Mutating a nanobody against a Bacillales stress protein

The target was the metalloregulation DNA-binding stress protein from Bacillales: MNLENVLNQQIADFNVLYTKLHRFHWYVKGPQFFTLHEKFEEFYNETADYIDEYAERLLAIGGSPIATMKQFLQAATLSEDGNEQTSKRVKKW

The starting nanobody, numbered sequentially along its chain, was: EVQLVESGGGLVQAGGSLRLSCVASGITFSILILAWYRQPPGNERDWVATIGIRSSMQADSVKGRFTVSRDNAKNTLYLQMNSLEPEDTATYYCWDMFNEIWGQGTLVTVSS

Structure prediction before any mutation:
């Protein structure tokens, strides 16, 4: 896999992660709620910074960052979906 | 297929230290957000610590005593546990946020 494809896969995976972190931020419940709620927000803000850093690096080496949701889903190795068992477990964070 | 395997549990005296490991396979480790949970005997699974890409956090009950870290070259998450107390006795699990999967657990027993 060449460097452009690797960087674009990372950009895609970070975009999927960003969306999953928002879901965890919104739906977290349980005794650790306040701590986890704040930290998921910190994590998705960090992820947004990485997305920009990777895209700008790719531009700097003459590549073309992917930039649509369809492209992200096509290139990502991570799933945006949780399974039903996992979704029920998320509410107990 | 993503797999998480915990190790390093065992019997330790109160005041002692233990280092747990969680080895991840089948995924690019550096982008994972990983957590340690523990399940004391007869109780629900409780959050212990989480490590993200740049930062980490720990539950108030373990702050100052436990440190979470990662070695991306070895695809390994660590939990350094110091000043162990009997209340820390539990099965410790690692959890992968992206794939929403658990490891098998490693038992830690802290004797008084």
């Amino acid at each position: 896999m060449n460097l452009e494809n690797v960087l674009n896969q990372q950009i895609a995976d970070f975009n999927v992660l960003y969306t999953k972190l928002h879901r965890f931020h919104w739906y977290v419940k349980g005794p650790q709620f306040f701590t986890l709620h704040e930290k998921f927000e910190e994590f998705y803000n960090e992820t947004a910074d990485y997305i920009d850093e990777y895209a700008e690096r790719l531009l700097a080496i003459g590549g073309s960052p992917i930039a649509t949701m369809k492209q992200f889903l096509q290139a990502a190795t991570l799933s945006e979906d949780g399974n039903e068992q996992t979704s029920k477990r998320v509410k107990k964070w | 297929e993503v797999q998480l395997v915990e190790s390093g549990g065992g019997l330790v005296q109160a005041g002692g230290s233990l280092r747990l490991s969680c080895v991840a396979s089948g995924i690019t480790f550096s982008i994972l957000i990983l957590a340690w949970y523990r399940q004391p005997p007869g109780n629900e699974r409780d959050w212990v610590a989480t490590i993200g890409i740049r930062s980490s956090m720990q539950a108030d009950s373990v702050k100052g005593r436990f440190t979470v870290s990662r070695d991306n070259a070895k695809n390994t998450l660590y939990l350094q546990m110091n000043s162990l107390e009997p209340e820390d006795t539990a099965t410790y699990y690692c959890w992968d946020m992206f794939n929403e999967i658990w490891g098998q657990g490693t038992l830690v027993t802290v004797s008084s």

All structures and outcomes below are model predictions, untested by experiment.

1. G52N+R54K+S55Y changed CDR2 of the starting nanobody, the initial baseline. It had no reliable pose, so the old residues had no known contacts. Grafting on these mutations loosened its predicted grip on the target. The variant also lacked a reliable pose, leaving no structural explanation, and was dropped.

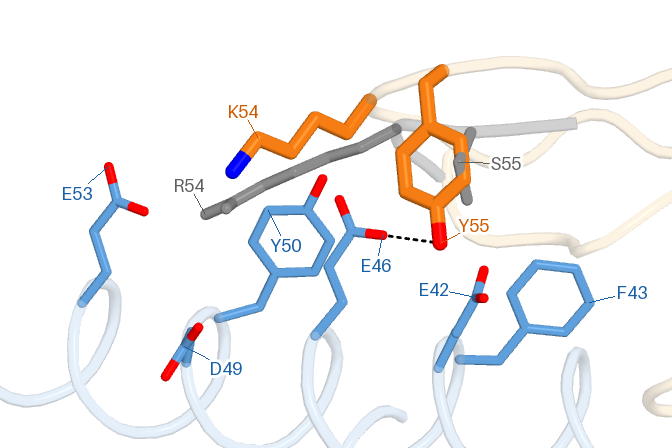
R54K and S55Y near target Glu46, Tyr50 and Glu53, with old side chains gray, new ones orange and target residues blue. Throughout, dashed lines are the polar contacts of just the one model drawn; the text follows the consensus of the predictions, so the two can differ.

2. I31T+S55N+F98W+E100D altered all three CDR loops, again at residues with no assignable contacts. As a result, predicted affinity was lost. The placement remained too uncertain to blame any one mutation, and the starting sequence stayed the baseline.

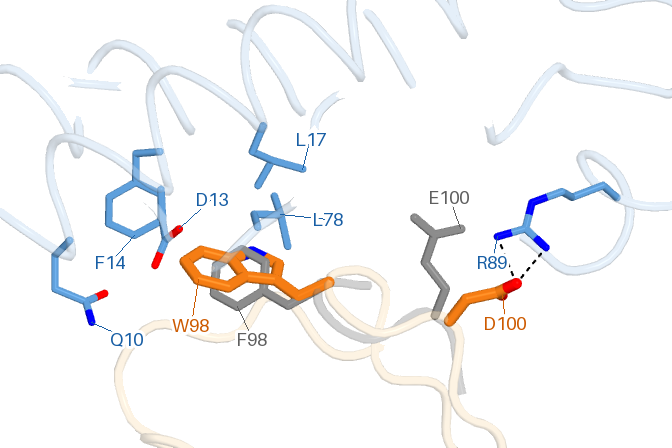
E100D and F98W among target Asp13, Leu17, Leu78 and Arg89, with the old binder overlaid on the new pose.

3. I33A shortened a CDR1 side chain whose contacts were likewise unknown. The binder was now predicted to bind more readily. A credible pose emerged, with Ala33 against Leu17 in a target helix. The branched isoleucine may have been too bulky to let the surfaces meet. This variant became the baseline.

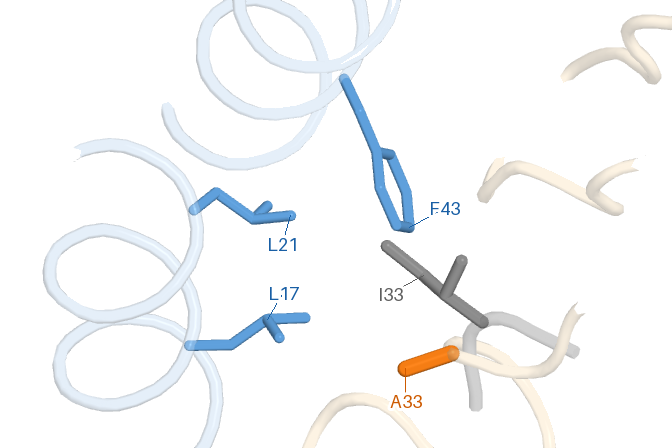
I33A beside target Leu17, Leu21 and Phe43.

4. M57S+F98Y replaced CDR2 Met57, which lay against target Lys39, Glu42 and Phe43, and CDR3 Phe98, which touched target Asp13, Val16, Leu17 and Leu78. The variant was a better predicted binder than the baseline and replaced it. Ser57 kept only the Lys39 contact, while binder Ala33 gained one with Phe43. Tyr98 preserved the packing and hydrogen-bonded to Asp13 and, through its backbone, to target Lys20. The added bonds or the reduced bulk at 57 could have helped.

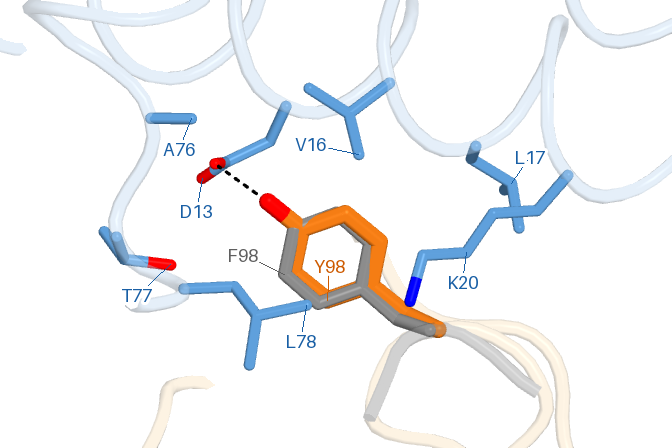
F98Y amid target Asp13, Val16, Leu17, Lys20 and Leu78.

5. I53V+Y98L+N99R changed CDR2 Ile53, which rested on target Phe14 and Tyr50, along with Tyr98 in the site just described and Asn99, which only grazed target Leu78. The predicted verdict was improvement, and all three were carried forward. Val53 kept its packing and added a backbone hydrogen bond to target Glu46. Leu98 retained every contact except the Asp13 hydrogen bond, so a hydroxyl seemed dispensable there. Arg99 lay against Leu78 and hydrogen-bonded to the side chain and backbone of target Thr77. Reaching that loop plausibly helped, although the mutations were not separated.

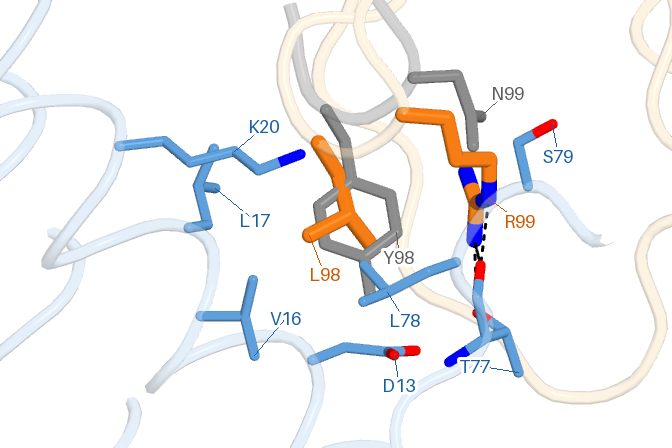
Y98L and N99R near target Asp13, Leu17, Lys20, Thr77 and Leu78.

6. F29G+S55T+S56L removed the ring of CDR1 Phe29, which touched target Met1 and Val6 while its backbone bonded to Gln9 and Gln10. Binder Ser55 had hydrogen-bonded to target Glu46, and Ser56 had no lasting contact. Adding these mutations weakened the modelled grip, and the baseline stood. Thr55 kept its bond and added packing, Leu56 engaged nothing, and Gly29 merely brushed target Gln9 and Thr77. Exchanging an aromatic anchor for a flexible glycine was the likeliest cost.

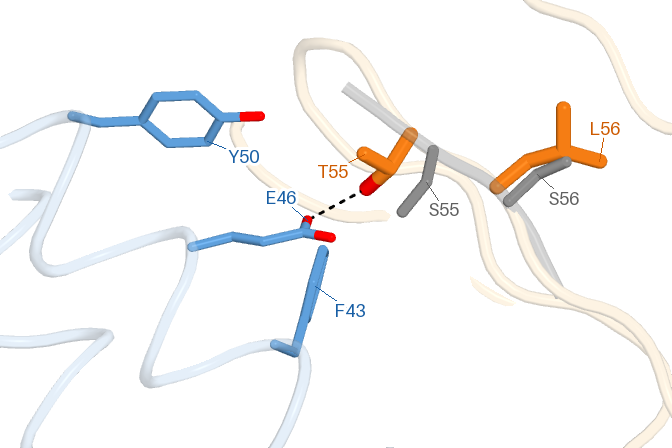
S55T and S56L near target Phe43, Glu46 and Tyr50.

7. F29Y+S30T+V53I+I101Y revisited Phe29 and Val53, with their contacts as above. It also replaced Ser30, which hydrogen-bonded to target Asp13 and Thr77, and CDR3 Ile101, which touched target Asn83. Predicted affinity fell sharply, and the set was discarded. Tyr29 packed on target Val6 and Gln9 without the backbone bonds, Thr30 disengaged, Ile53 lost the Glu46 bond, and Tyr101 scarcely reached target Arg89. Even conservative mutations had apparently disturbed several hydrogen bonds together.

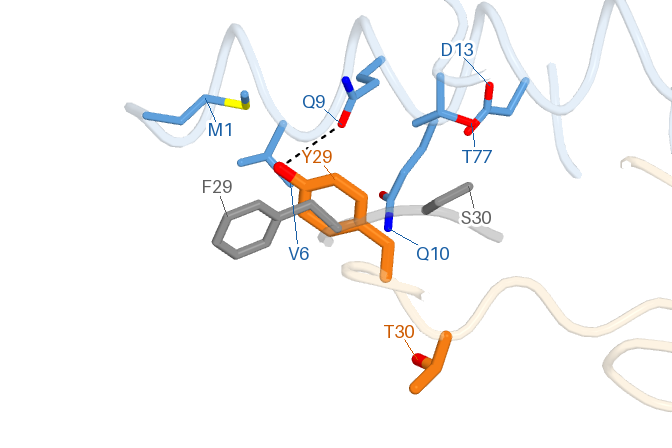
F29Y and S30T near target Val6, Gln9, Gln10, Asp13 and Thr77.

8. F29G+S30D+G52H changed the same two CDR1 contact residues and CDR2 Gly52, which lightly touched target Phe43 and Glu46. The binder was expected to bind less readily, so the baseline was kept. Gly29 lost nearly all contact, and Asp30 bonded only to target Gln10. His52, however, packed on target Phe43, Glu46 and Thr47 and hydrogen-bonded to the last two. The CDR1 losses may have outweighed those gains.

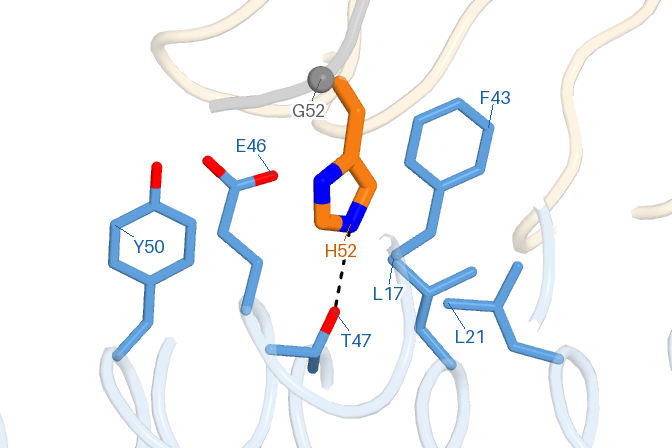
G52H beside target Phe43, Glu46, Thr47 and Tyr50.

9. S30N+M97L+R99H+I101H replaced Ser30 (on target Asp13 and Thr77), CDR3 Met97 (on Phe24), Arg99 (on Thr77 and Leu78) and Ile101 (on Asn83). This variant was a far worse predicted binder than the baseline and was set aside. Asn30, Leu97 and His99 all preserved their predecessors' contacts, and Asn30 added a bond to target Gln10. His101 made none, and binder Trp102 left target Val90. The contacts did not explain so large a fall, though losing arginine's charge may have contributed.

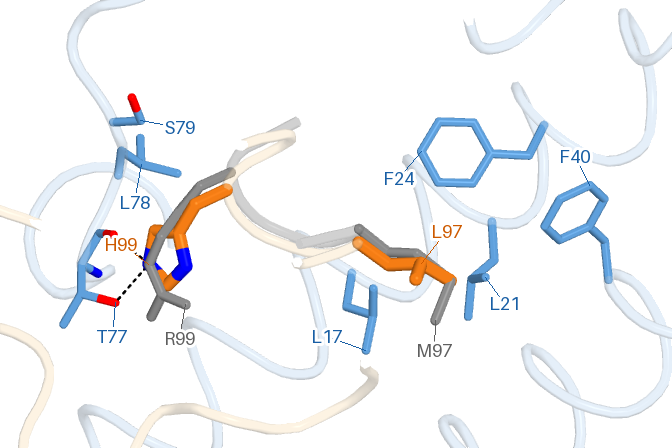
R99H and M97L near target Phe24, Thr77 and Leu78.

10. S30D alone put a carboxylate where the serine had hydrogen-bonded to target Asp13 and Thr77. The model's verdict was impaired binding, and serine stayed. Asp30 lost both bonds and only skimmed target Gln10. Repulsion from the negatively charged Asp13 was a reasonable explanation, and may also have hurt variant 8.

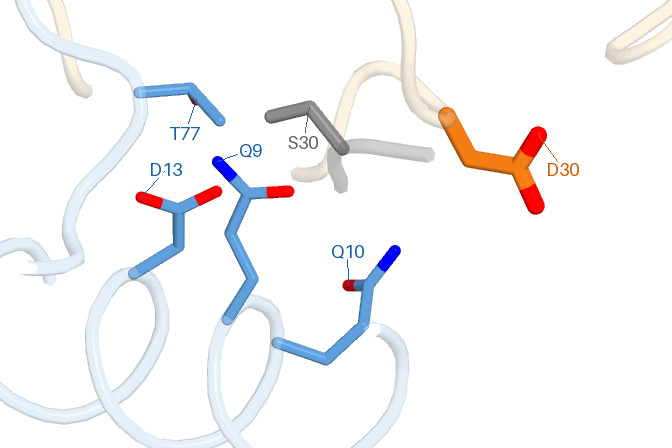
S30D near target Gln9, Gln10, Asp13 and Thr77.

11. I31L+R54K replaced CDR1 Ile31, which packed on target Gln10, Asp13 and Phe14, and CDR2 Arg54, which bonded to target Glu46 and Tyr50, lay against Tyr50 and formed a salt bridge with Glu53. Grafting on the pair left the predicted grip about the same, and the baseline was retained. Leu31 disengaged, but binder Phe29 and Leu32 picked up contacts, perhaps compensating. Lys54, also long and positive, kept the salt bridge and the Tyr50 packing.

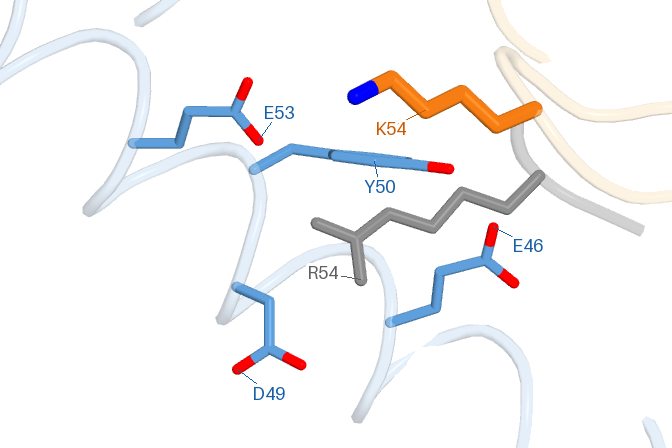
R54K beside target Glu46, Asp49, Tyr50 and Glu53.

12. G52H+S55T+Q58Y+M97L changed Gly52 (grazing target Phe43 and Glu46), Ser55 (bonded to Glu46), Gln58 (with no stable contact) and Met97 (on Phe24). Predicted affinity was gained, and this became the baseline. His52 packed on target Phe43, Glu46 and Thr47 and hydrogen-bonded to all three, reaching Phe43 at its backbone. Thr55 added packing on Glu46, Leu97 stayed on Phe24, and Tyr58 remained free. Binder Arg54 lost its salt bridge and Ser30 its Asp13 bond, so neither interaction seemed essential. Histidine filling the space beside the helix was the most plausible benefit, though it was never tested alone.

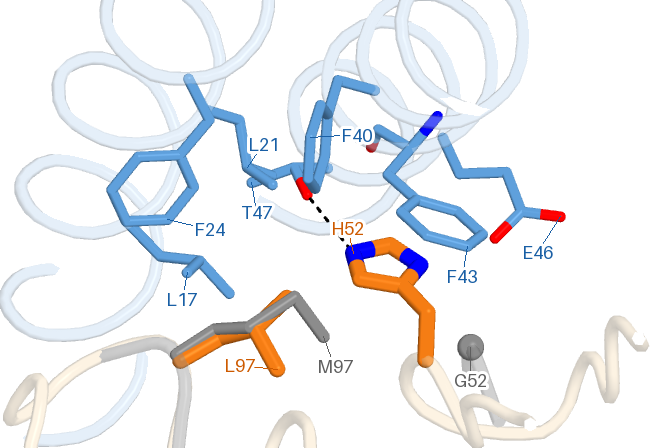
M97L and G52H near target Phe24, Phe43, Glu46 and Thr47.

13. S57G+R99G removed the side chains of Ser57, which touched target Lys39, and Arg99, which held target Thr77 and Leu78. The binder was predicted to bind much less readily, and both mutations were dropped. The glycines made only glancing contacts, the pose shifted, and CDR1 rearranged its packing. Arg99 had probably helped fix the nanobody's orientation, though Gly57 could have shared the blame.

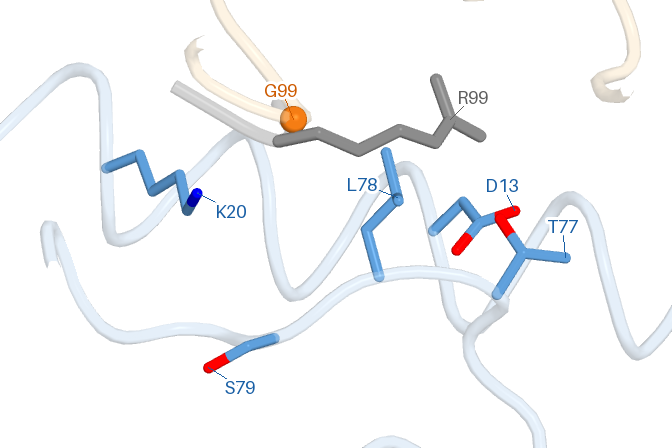
R99G near target Lys20, Thr77 and Leu78.

14. R99D reversed the charge of the same residue on target Thr77 and Leu78. The variant was a far worse modelled binder than the baseline, so arginine stayed. Asp99 formed neither Thr77 bond and hardly reached target Lys20 and Leu78. A short acid presumably could not replace a long hydrogen-bond donor. The glycine and histidine variants were consistent with a preference for length and positive charge, although both carried other mutations.

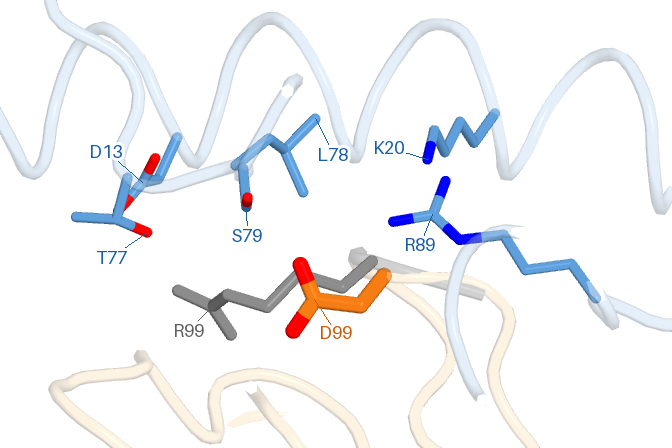
R99D near target Asp13, Lys20, Thr77 and Leu78.

15. E100Q neutralized CDR3 Glu100, which formed salt bridges with target Lys20 and Arg23 and packed on Lys20, Phe24 and Thr86. The predicted verdict was severe impairment, and glutamate stayed. The model could no longer place the binder reliably. Because glutamine has nearly the same shape, the negative charge was probably what mattered.

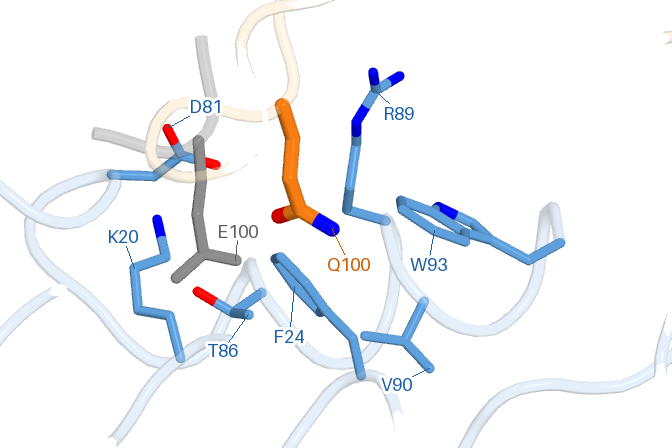
E100Q near target Lys20, Phe24, Thr86 and Arg89.

16. L32M replaced a CDR1 leucine packed on target Asp13, Phe14 and Leu17. This left the predicted grip essentially unchanged, and leucine was retained. Met32 kept all three contacts and added target Gln10, suggesting that either hydrophobic side chain covered this patch adequately.

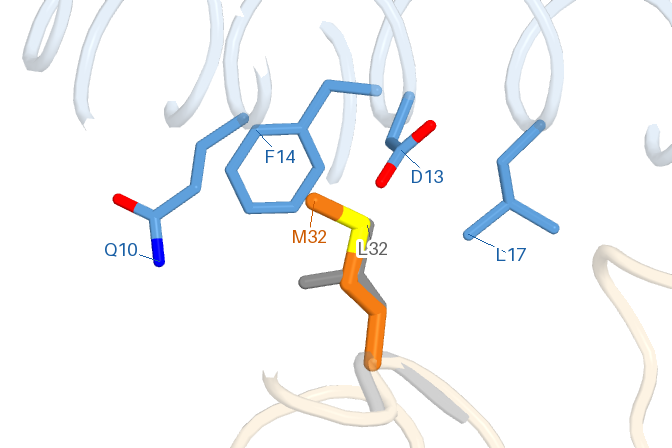
L32M against target Gln10, Asp13, Phe14 and Leu17.

The best design overall was variant 12, which had a confidently modelled interface and was predicted to bind far better than the start. It carried I33A+G52H+I53V+S55T+M57S+Q58Y+M97L+F98L+N99R: EVQLVESGGGLVQAGGSLRLSCVASGITFSILALAWYRQPPGNERDWVATIHVRTSSYADSVKGRFTVSRDNAKNTLYLQMNSLEPEDTATYYCWDLLREIWGQGTLVTVSS

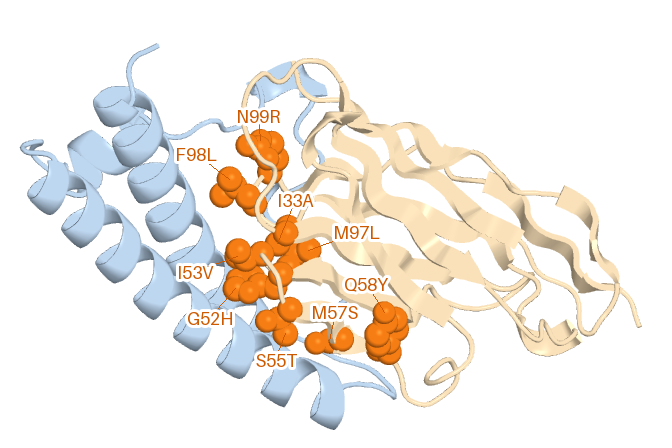
The final complex, with the target pale blue, the binder pale orange and side chains that differ from the start as orange spheres.

The predictions favored, above all, two charged CDR3 residues: Glu100 facing target Lys20 and Arg23, and Arg99 reaching the target's Thr77–Leu78 loop. Beside them, binder Leu97 and Leu98 supplied hydrophobic cover for target Phe24, Val16, Leu17 and Leu78. In CDR1, the models favored a small residue at 33 and accepted leucine or methionine at 32. In CDR2, the preferred combination set His52 and Thr55 against the target helix around Glu46, with Val53 on Phe14 and Tyr50, and a long basic residue at 54 on Tyr50. Binder framework residues Tyr37, Glu44 and Trp47 also met target Trp93, Lys92 and Leu36, respectively, but were never varied.

The predictions argued against neutralizing binder position 100, placing an acid at 99 or 30, or restoring isoleucine at 33. With less certainty, since these came only in combinations, they also disfavored glycine at 29 or 99 and tyrosine or histidine at 101.